# Editing a minibinder against a DUF222 domain-containing protein

A methionine, set in a loop between an aspartate and a tyrosine, is the most distinctive residue of this site. The target is a DUF222 domain-containing protein from Actinomycetes, possibly a single domain of it, and the binder is a helical minibinder of 75 residues. All structures and effects on binding here are computed, not measured.

Target sequence: MTRFGDRDRSLEELERDCWPAPLGVETRLMATARELRRKPLGGLTVEDMRLLIGQDVGLAHLLPLAVEVLRSDPLAKGDMYEGDLLSAVLTRSAEVWGESPELRREVRLIVSELAEVPPALKRQVEGFLAL

Starting binder: SKTLEELFKELQKSKDKKEKKKILMQMREKAAEYEEGPALLKAIDDIMTDTDDEQLFEQLEKAYNEFMKEIKAKQ

Structure prediction before any mutation:
């Protein structure tokens, strides 16, 4: 669980890593990710977390926060579709879950307690549970 | 705030040109930051010229479906 003081700090601060200037043309998505890494964790929206997690950015700090949101609202919505935060979480690689077995167990519980899995998420849920 | 998926469903049901243009602008905003977005943005801009055009709507639906497929696959 991210501690209270960490919510006042950004990923840039917590990781002690300022991303260097882009070596070439930066995509808009990566430019947004750079901006969001400077934002306090407590100010990140569901969409901010979905975007960053989907790009494998800040997972050590963001996955616990996303799981906290998902415990309260498993189908929390960013900007794309109902459950898109959960989808971003479920589709992380096996390596991520190997490094965070406690979070893996928490996500399995969240999924197991869903009354109805939206059709769009069924394959992601199946893939996650097969890990 | 409405998701891109919800906005597309509303667009399909809308019969008012002003409402369609408002929905299209909102869809544009949500897709603009994505590398996968240019085809969808072009389809949105095209149908803005004539929101009742059936061929342009078919092109928009195709671009939307491909965008959502790519977003979900990359997640």

At the start, target Met80 is surrounded by the binder's N-terminus, its Tyr34, and Phe67 and Ile71 of helix 4. Binder residues 32 to 35 meet a second patch, around target Thr27, Arg28, Leu29 and Thr32. Each trial edits the best binder so far, called the baseline.

## Trial 1: methionine 68 to isoleucine

Binder Met68, in helix 4, rests against target Tyr81. Against the baseline, the isoleucine variant ties on predicted affinity and is not kept. Ile68 gives up Tyr81 and only grazes target Met80, so the original contact probably contributes little.

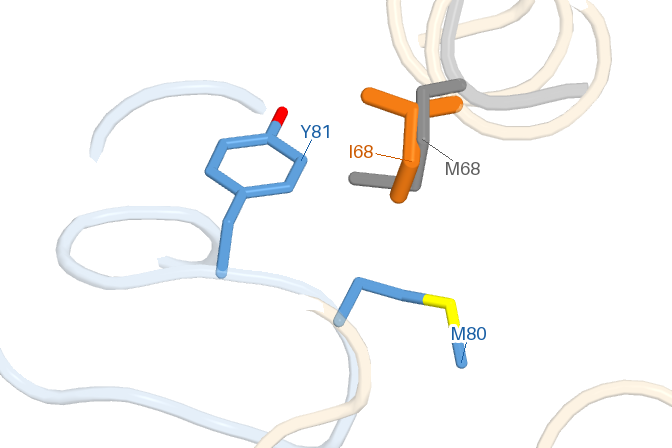
Methionine 68 to isoleucine near target Met80 and Tyr81, with the old side chain gray, the new one orange and target residues blue. Throughout, dashed lines are the polar contacts of just the one model drawn; the text follows the consensus of the predictions, so the two can differ.

## Trial 2: glutamate 35 to lysine

Binder Glu35, in helix 3, lies against target Thr27. Lysine leaves the design an about equally good binder in the model. Lys35 finds no lasting partner, which suggests that neither the negative charge nor the Thr27 contact matters much here.

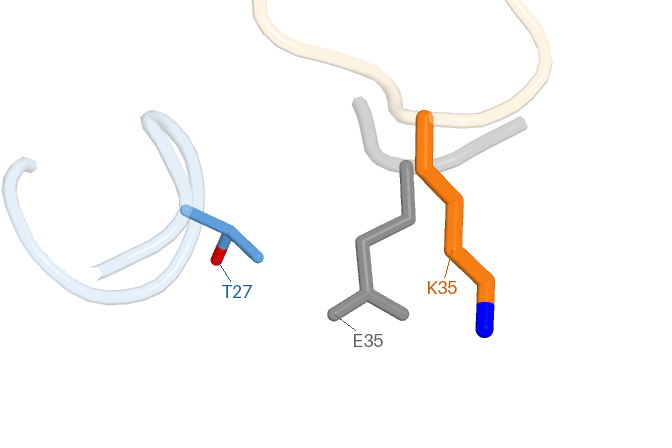
Glutamate 35 to lysine, beside target Thr27.

## Trial 3: glutamate 5 to isoleucine, phenylalanine 67 to methionine

Binder Glu5, in helix 1, forms a backbone hydrogen bond with target Met80 and touches Tyr81, while binder Phe67 presses on Met80. It seems that this pair of edits is strongly unfavorable to predicted binding.

The variant has no reliable placement on the target, so contacts cannot explain the loss. Removing an aromatic ring from beside Met80 is a plausible cause, but the edits are not separated.

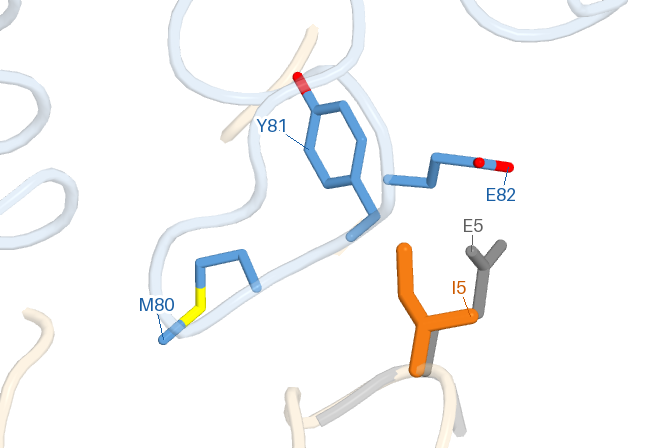
Glutamate 5 to isoleucine, with the variant laid onto the baseline pose near target Met80, Tyr81 and Glu82.

## Trial 4: glutamate 5 to alanine, glutamine 75 to methionine

Binder Glu5 sits by target Met80 and Tyr81. The binder's last residue, Gln75, touches target Ala88 and bonds through its backbone to Thr91. Our model suggests that these edits do not appreciably affect recognition of the target.

Ala5 keeps both contacts, so a long side chain appears unnecessary there. Met75 retains the glutamine's contacts and adds target Arg50, Tyr81 and Asp84, while binder Glu33 loses a hydrogen bond to target Thr32. The wider contact brings no net gain, and the baseline stays.

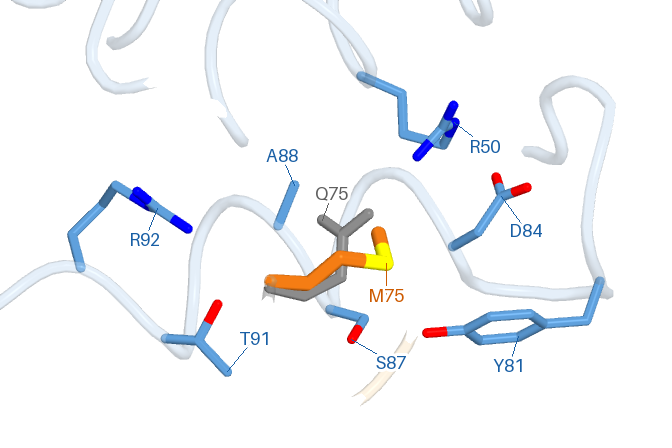
Glutamine 75 to methionine, among target Arg50, Tyr81, Asp84, Ala88 and Thr91.

## Trial 5: glutamate 35 to arginine

This edit puts a long, positive side chain where binder Glu35 meets target Thr27. The variant draws level with the baseline on computed affinity. Arg35 only brushes Thr27, and as with lysine, reversing the charge appears to cost little.

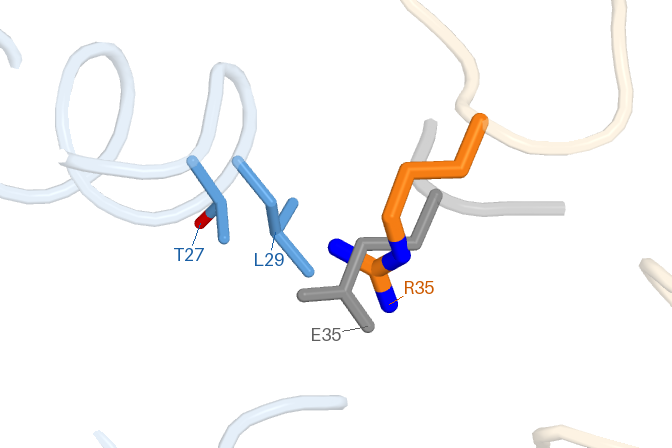
Glutamate 35 to arginine, near target Thr27 and Leu29.

## Trial 6: glutamate 35 to histidine, glutamine 75 to arginine

Binder Glu35 contacts target Thr27, and binder Gln75 contacts target Ala88 and Thr91. The two edits leave the design a much weaker binder in the prediction.

No dependable bound structure emerges. Since position 35 tolerates other substitutions, suspicion falls on Arg75, whose charge might be repelled by target Arg50 or Arg92. Neither edit is tested alone, however.

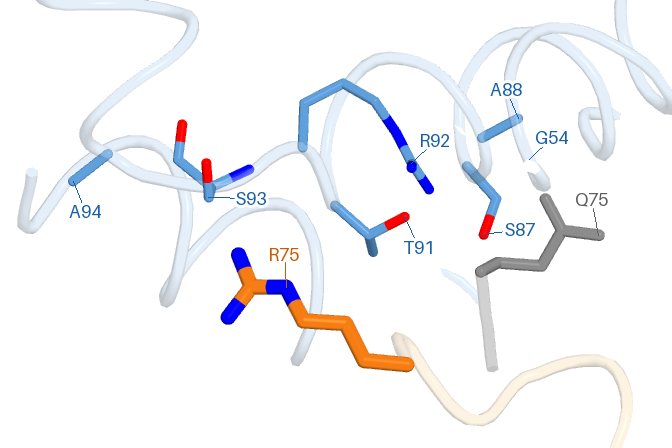
Glutamine 75 to arginine, with the variant overlaid on the baseline pose near target Ser87, Ala88, Thr91 and Arg92.

## Trial 7: glutamate 35 to asparagine

A shorter, neutral amide replaces binder Glu35 beside target Thr27. Placed in the baseline, it seems inconsequential for modelled binding. Asn35 hardly reaches Thr27, and binder Gln75 picks up a contact with target Ser87. Position 35 appears to accept positive, negative and neutral polar side chains.

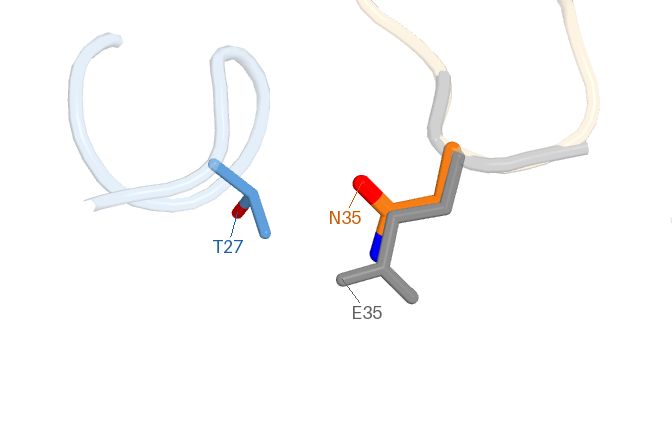
Glutamate 35 to asparagine, next to target Thr27.

## Trial 8: lysine 72 to threonine

Binder Lys72, in helix 4, leans on target Tyr81. Our model suggests that threonine makes little difference to recognition. Thr72 still touches Tyr81 and adds a backbone hydrogen bond to target Gln124, so the lysine's length and charge look dispensable. The starting design remains the baseline.

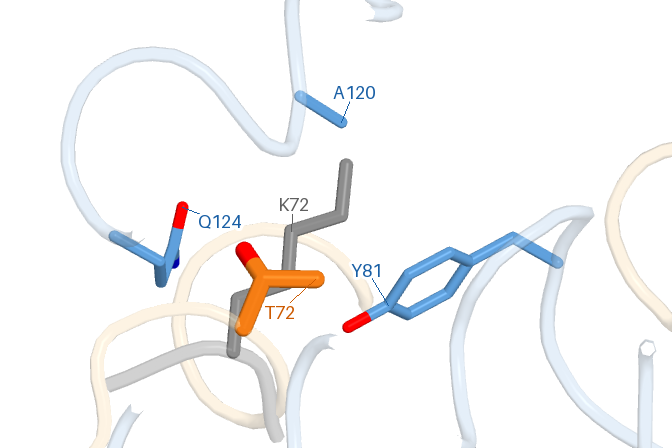
Lysine 72 to threonine, with target Tyr81, Ala120 and Gln124.

## Trial 9: phenylalanine 67 to valine, glutamine 75 to methionine

Binder Phe67 lies against target Met80, and binder Gln75 against target Ala88 and Thr91. Against the baseline, this variant loses heavily on predicted affinity.

Its position on the target is too uncertain to read contacts from. Met75 is tolerated in trial 4, which makes Val67 the likelier cause. Both variants lacking Phe67 fare badly, consistent with a need for its large ring beside Met80 or within the binder's own core.

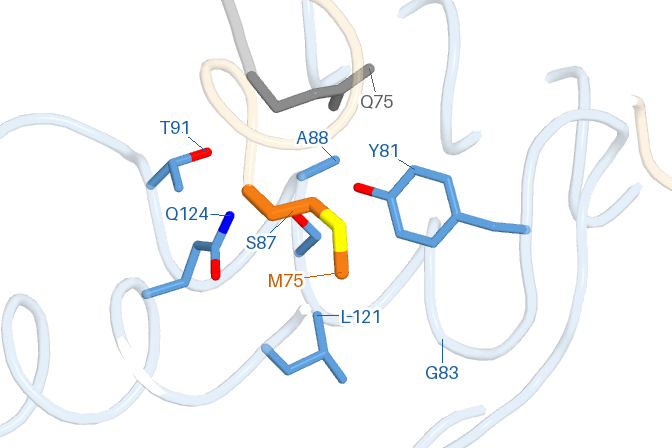
Glutamine 75 to methionine, with the variant laid onto the baseline pose near target Tyr81, Ser87, Ala88 and Thr91.

## Trial 10: glutamate 33 to lysine

Binder Glu33, in the loop after helix 2, bonds backbone to backbone with target Leu29, and both touches and hydrogen-bonds to Thr32. Lysine makes the design a far stronger binder in the model, and this variant becomes the baseline.

Lys33 keeps the Leu29 bond, lies along target Leu51, and forms salt bridges with target Glu47 and Asp79. The likely reason for the gain is that a positive charge now faces two acids that would tend to repel glutamate.

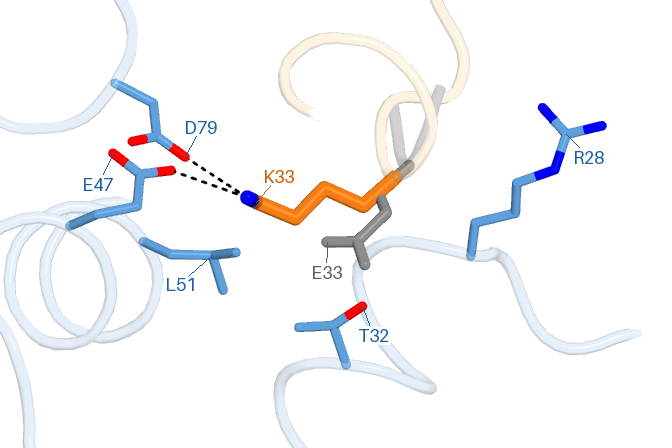
Glutamate 33 to lysine, among target Arg28, Thr32, Glu47, Leu51 and Asp79.

## Trial 11: proline 38 to glutamate, lysine 72 to arginine

Binder Pro38, in helix 3, has no persistent target contact, while binder Lys72 touches target Tyr81. It seems that these edits together are favorable to predicted binding, and both are carried forward.

Glu38 forms a salt bridge with target Arg28, which also gains a salt bridge from binder Glu35 and a backbone hydrogen bond from binder Tyr34. Arg72 simply stays on Tyr81. The network around Arg28 may explain the gain, though this trial cannot divide the credit.

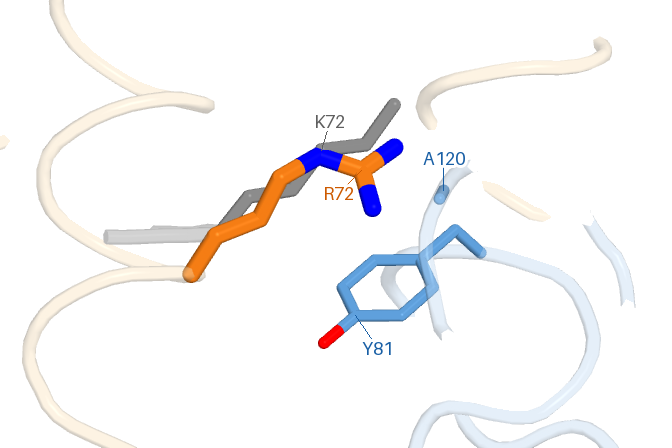
Lysine 72 to arginine, near target Tyr81 and Ala120.

## Trial 12: isoleucine 71 to phenylalanine

Binder Ile71, in helix 4, touches target Met80. Our model suggests that phenylalanine enhances recognition of the target, and the edit joins the baseline.

Phe71 reaches target Arg50 and Tyr81 as well as Met80. Binder Met68 now meets Met80 too, and binder Lys33 meets target Thr32. The broader ring probably fills this space better, and aromatic faces pair well with methionine sulfur, arginine and other rings.

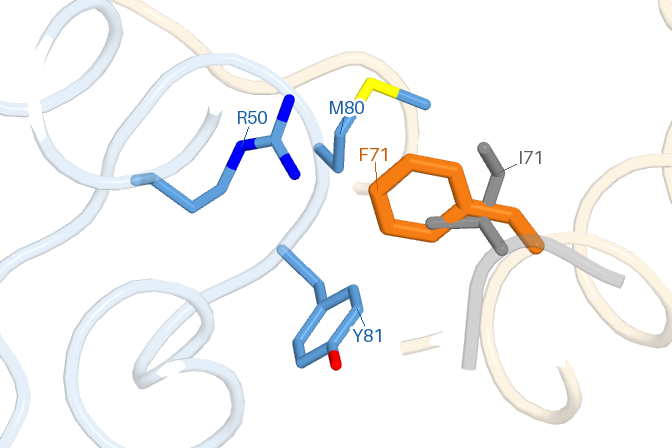
Isoleucine 71 to phenylalanine, with target Arg50, Met80 and Tyr81.

## Trial 13: leucine 4 to valine, lysine 33 to serine

Binder Leu4, in helix 1, bonds to the backbone of target Asp79 and rests on Met80. Binder Lys33 bridges target Glu47 and Asp79. The variant falls far behind the baseline on computed affinity.

The binder shifts, and neither new residue holds a stable contact. Binder Glu35 also leaves target Thr27, and binder Met68 leaves target Met80. Shortening both side chains may loosen two anchors at once, but their separate shares are unknown.

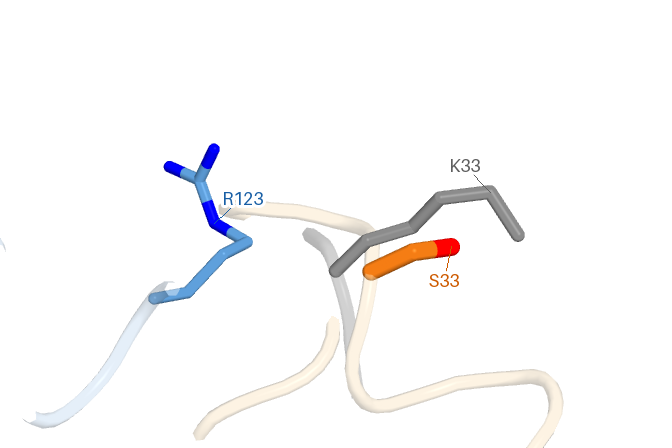
Lysine 33 to serine, with the old binder laid onto the new pose near target Arg123.

## Trial 14: lysine 33 to glutamate

Binder Lys33 pairs with target Glu47 and Asp79 and contacts Leu29, Thr32 and Leu51. Restoring glutamate leaves an about equally good binder in the prediction, and the baseline keeps lysine.

Glu33 lies against target Arg28, Leu29, Thr32 and Leu51 and hydrogen-bonds to Thr32. Binder Leu4 gains a backbone bond to target Met80. Yet the lysine's salt bridges and the Arg28 network from trial 11 are gone, so contacts do not readily explain the tie. Perhaps the edits adopted since trial 10 make the lysine less necessary.

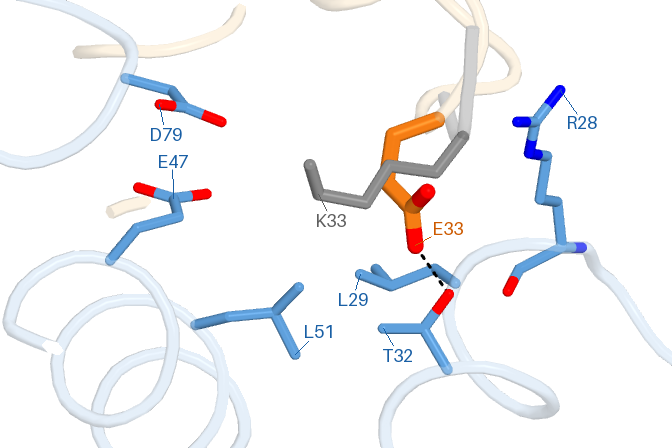
Lysine 33 to glutamate, among target Arg28, Leu29, Thr32, Glu47, Leu51 and Asp79.

## Trial 15: arginine 72 to methionine

Binder Arg72 rests on target Tyr81. Methionine seems to be of little consequence for computed binding and is not adopted. Met72 makes the same contact, suggesting that the tyrosine needs no positive charge from this position.

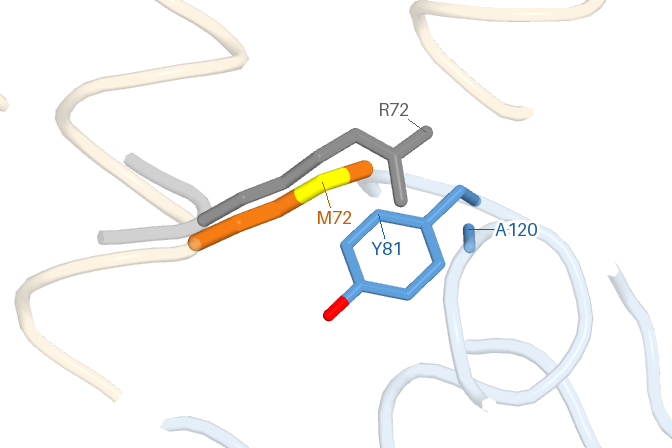
Arginine 72 to methionine, beside target Tyr81 and Ala120.

## Trial 16: lysine 33 to glutamate, phenylalanine 71 to isoleucine

Binder Lys33 engages target Glu47 and Asp79, and binder Phe71 spans target Arg50, Met80 and Tyr81. Our model suggests that reverting both greatly hinders recognition of the target.

Glu33 holds only the backbone bond to target Leu29. Ile71 touches only Met80, which binder Met68 no longer reaches. Since Glu33 alone is tolerated in trial 14, losing the ring appears to make the difference. Phe71 may secure the interface enough to accommodate a poorly matched charge at position 33.

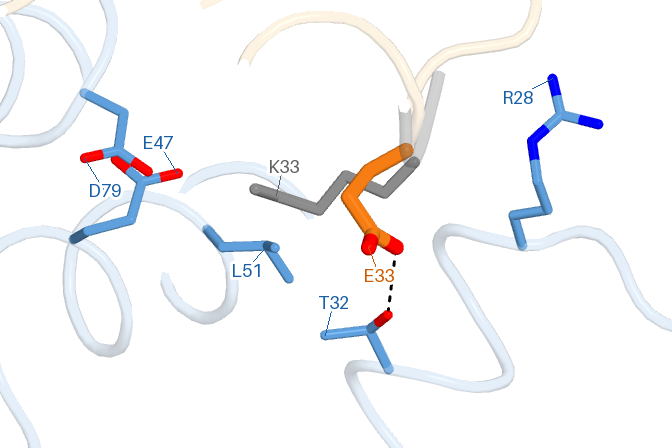
Lysine 33 to glutamate, near target Arg28, Thr32, Glu47, Leu51 and Asp79.

## Trial 17: glutamate 5 to valine

Binder Glu5 bonds to the backbone of target Met80 and touches Tyr81. Against the baseline, the valine variant ties on expected affinity and is not kept.

Val5 preserves both contacts. Binder Leu4 gains a backbone bond to Met80, while binder Met68 loses touch with it and binder Glu35 loses its salt bridge to target Arg28. As with alanine, position 5 seems to work mainly through its backbone.

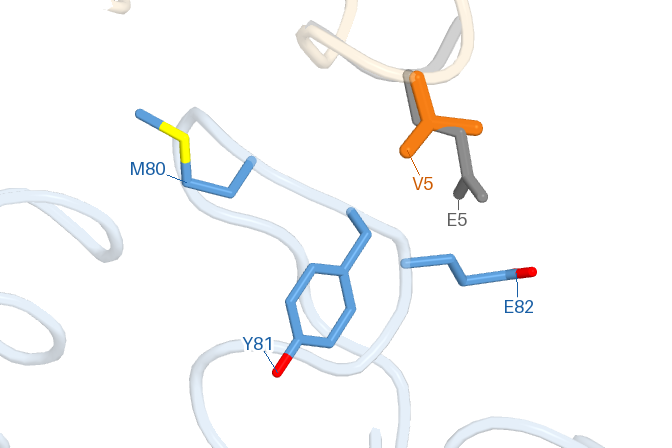
Glutamate 5 to valine, with target Met80, Tyr81 and Glu82.

## Trial 18: arginine 72 to lysine

This edit returns binder Arg72, which lies on target Tyr81, to the starting residue. It leaves the design about as strong a binder in the model, and the baseline stands.

Lys72 keeps the Tyr81 contact. This points to Glu38 as the useful edit of trial 11, although Phe71 is now present and could mask a difference.

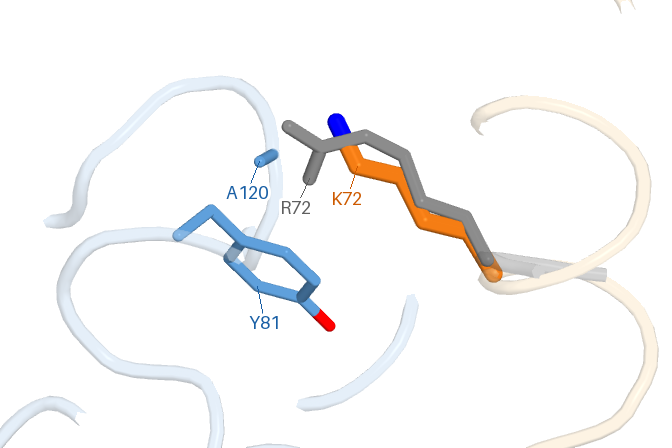
Arginine 72 to lysine, near target Tyr81 and Ala120.

## The final design and what the target wants

The best design comes from trial 12 and is predicted to bind far better than the start. It carries glutamate 33 to lysine, proline 38 to glutamate, isoleucine 71 to phenylalanine and lysine 72 to arginine.

Final binder: SKTLEELFKELQKSKDKKEKKKILMQMREKAAKYEEGEALLKAIDDIMTDTDDEQLFEQLEKAYNEFMKEFRAKQ

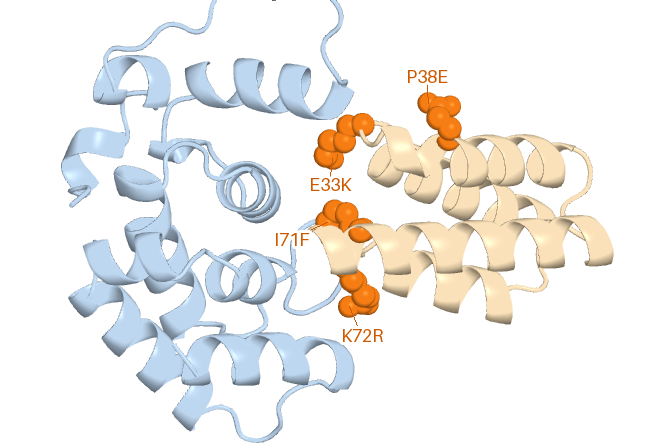
The final complex, with the target pale blue, the binder pale orange and side chains that differ from the start as orange spheres.

The predictions favor a binder that surrounds target Met80 with large hydrophobic side chains. Phenylalanine at binder position 71 has the clearest support, and Phe67 is probably important too. Binder Leu4 and Tyr34 complete the enclosure, while the backbones of positions 4 and 5 hydrogen-bond to the target loop.

They also favor complementary charges nearby: lysine at binder position 33 for target Glu47 and Asp79, and probably glutamate at 38 for target Arg28. Binder positions 5, 35 and 72 accept varied side chains, and 68 accepts isoleucine.

The changes to avoid are all inferred from paired edits: removing the ring at 67, shortening Leu4 and Lys33 together, giving up both Lys33 and Phe71, and possibly placing arginine at 75.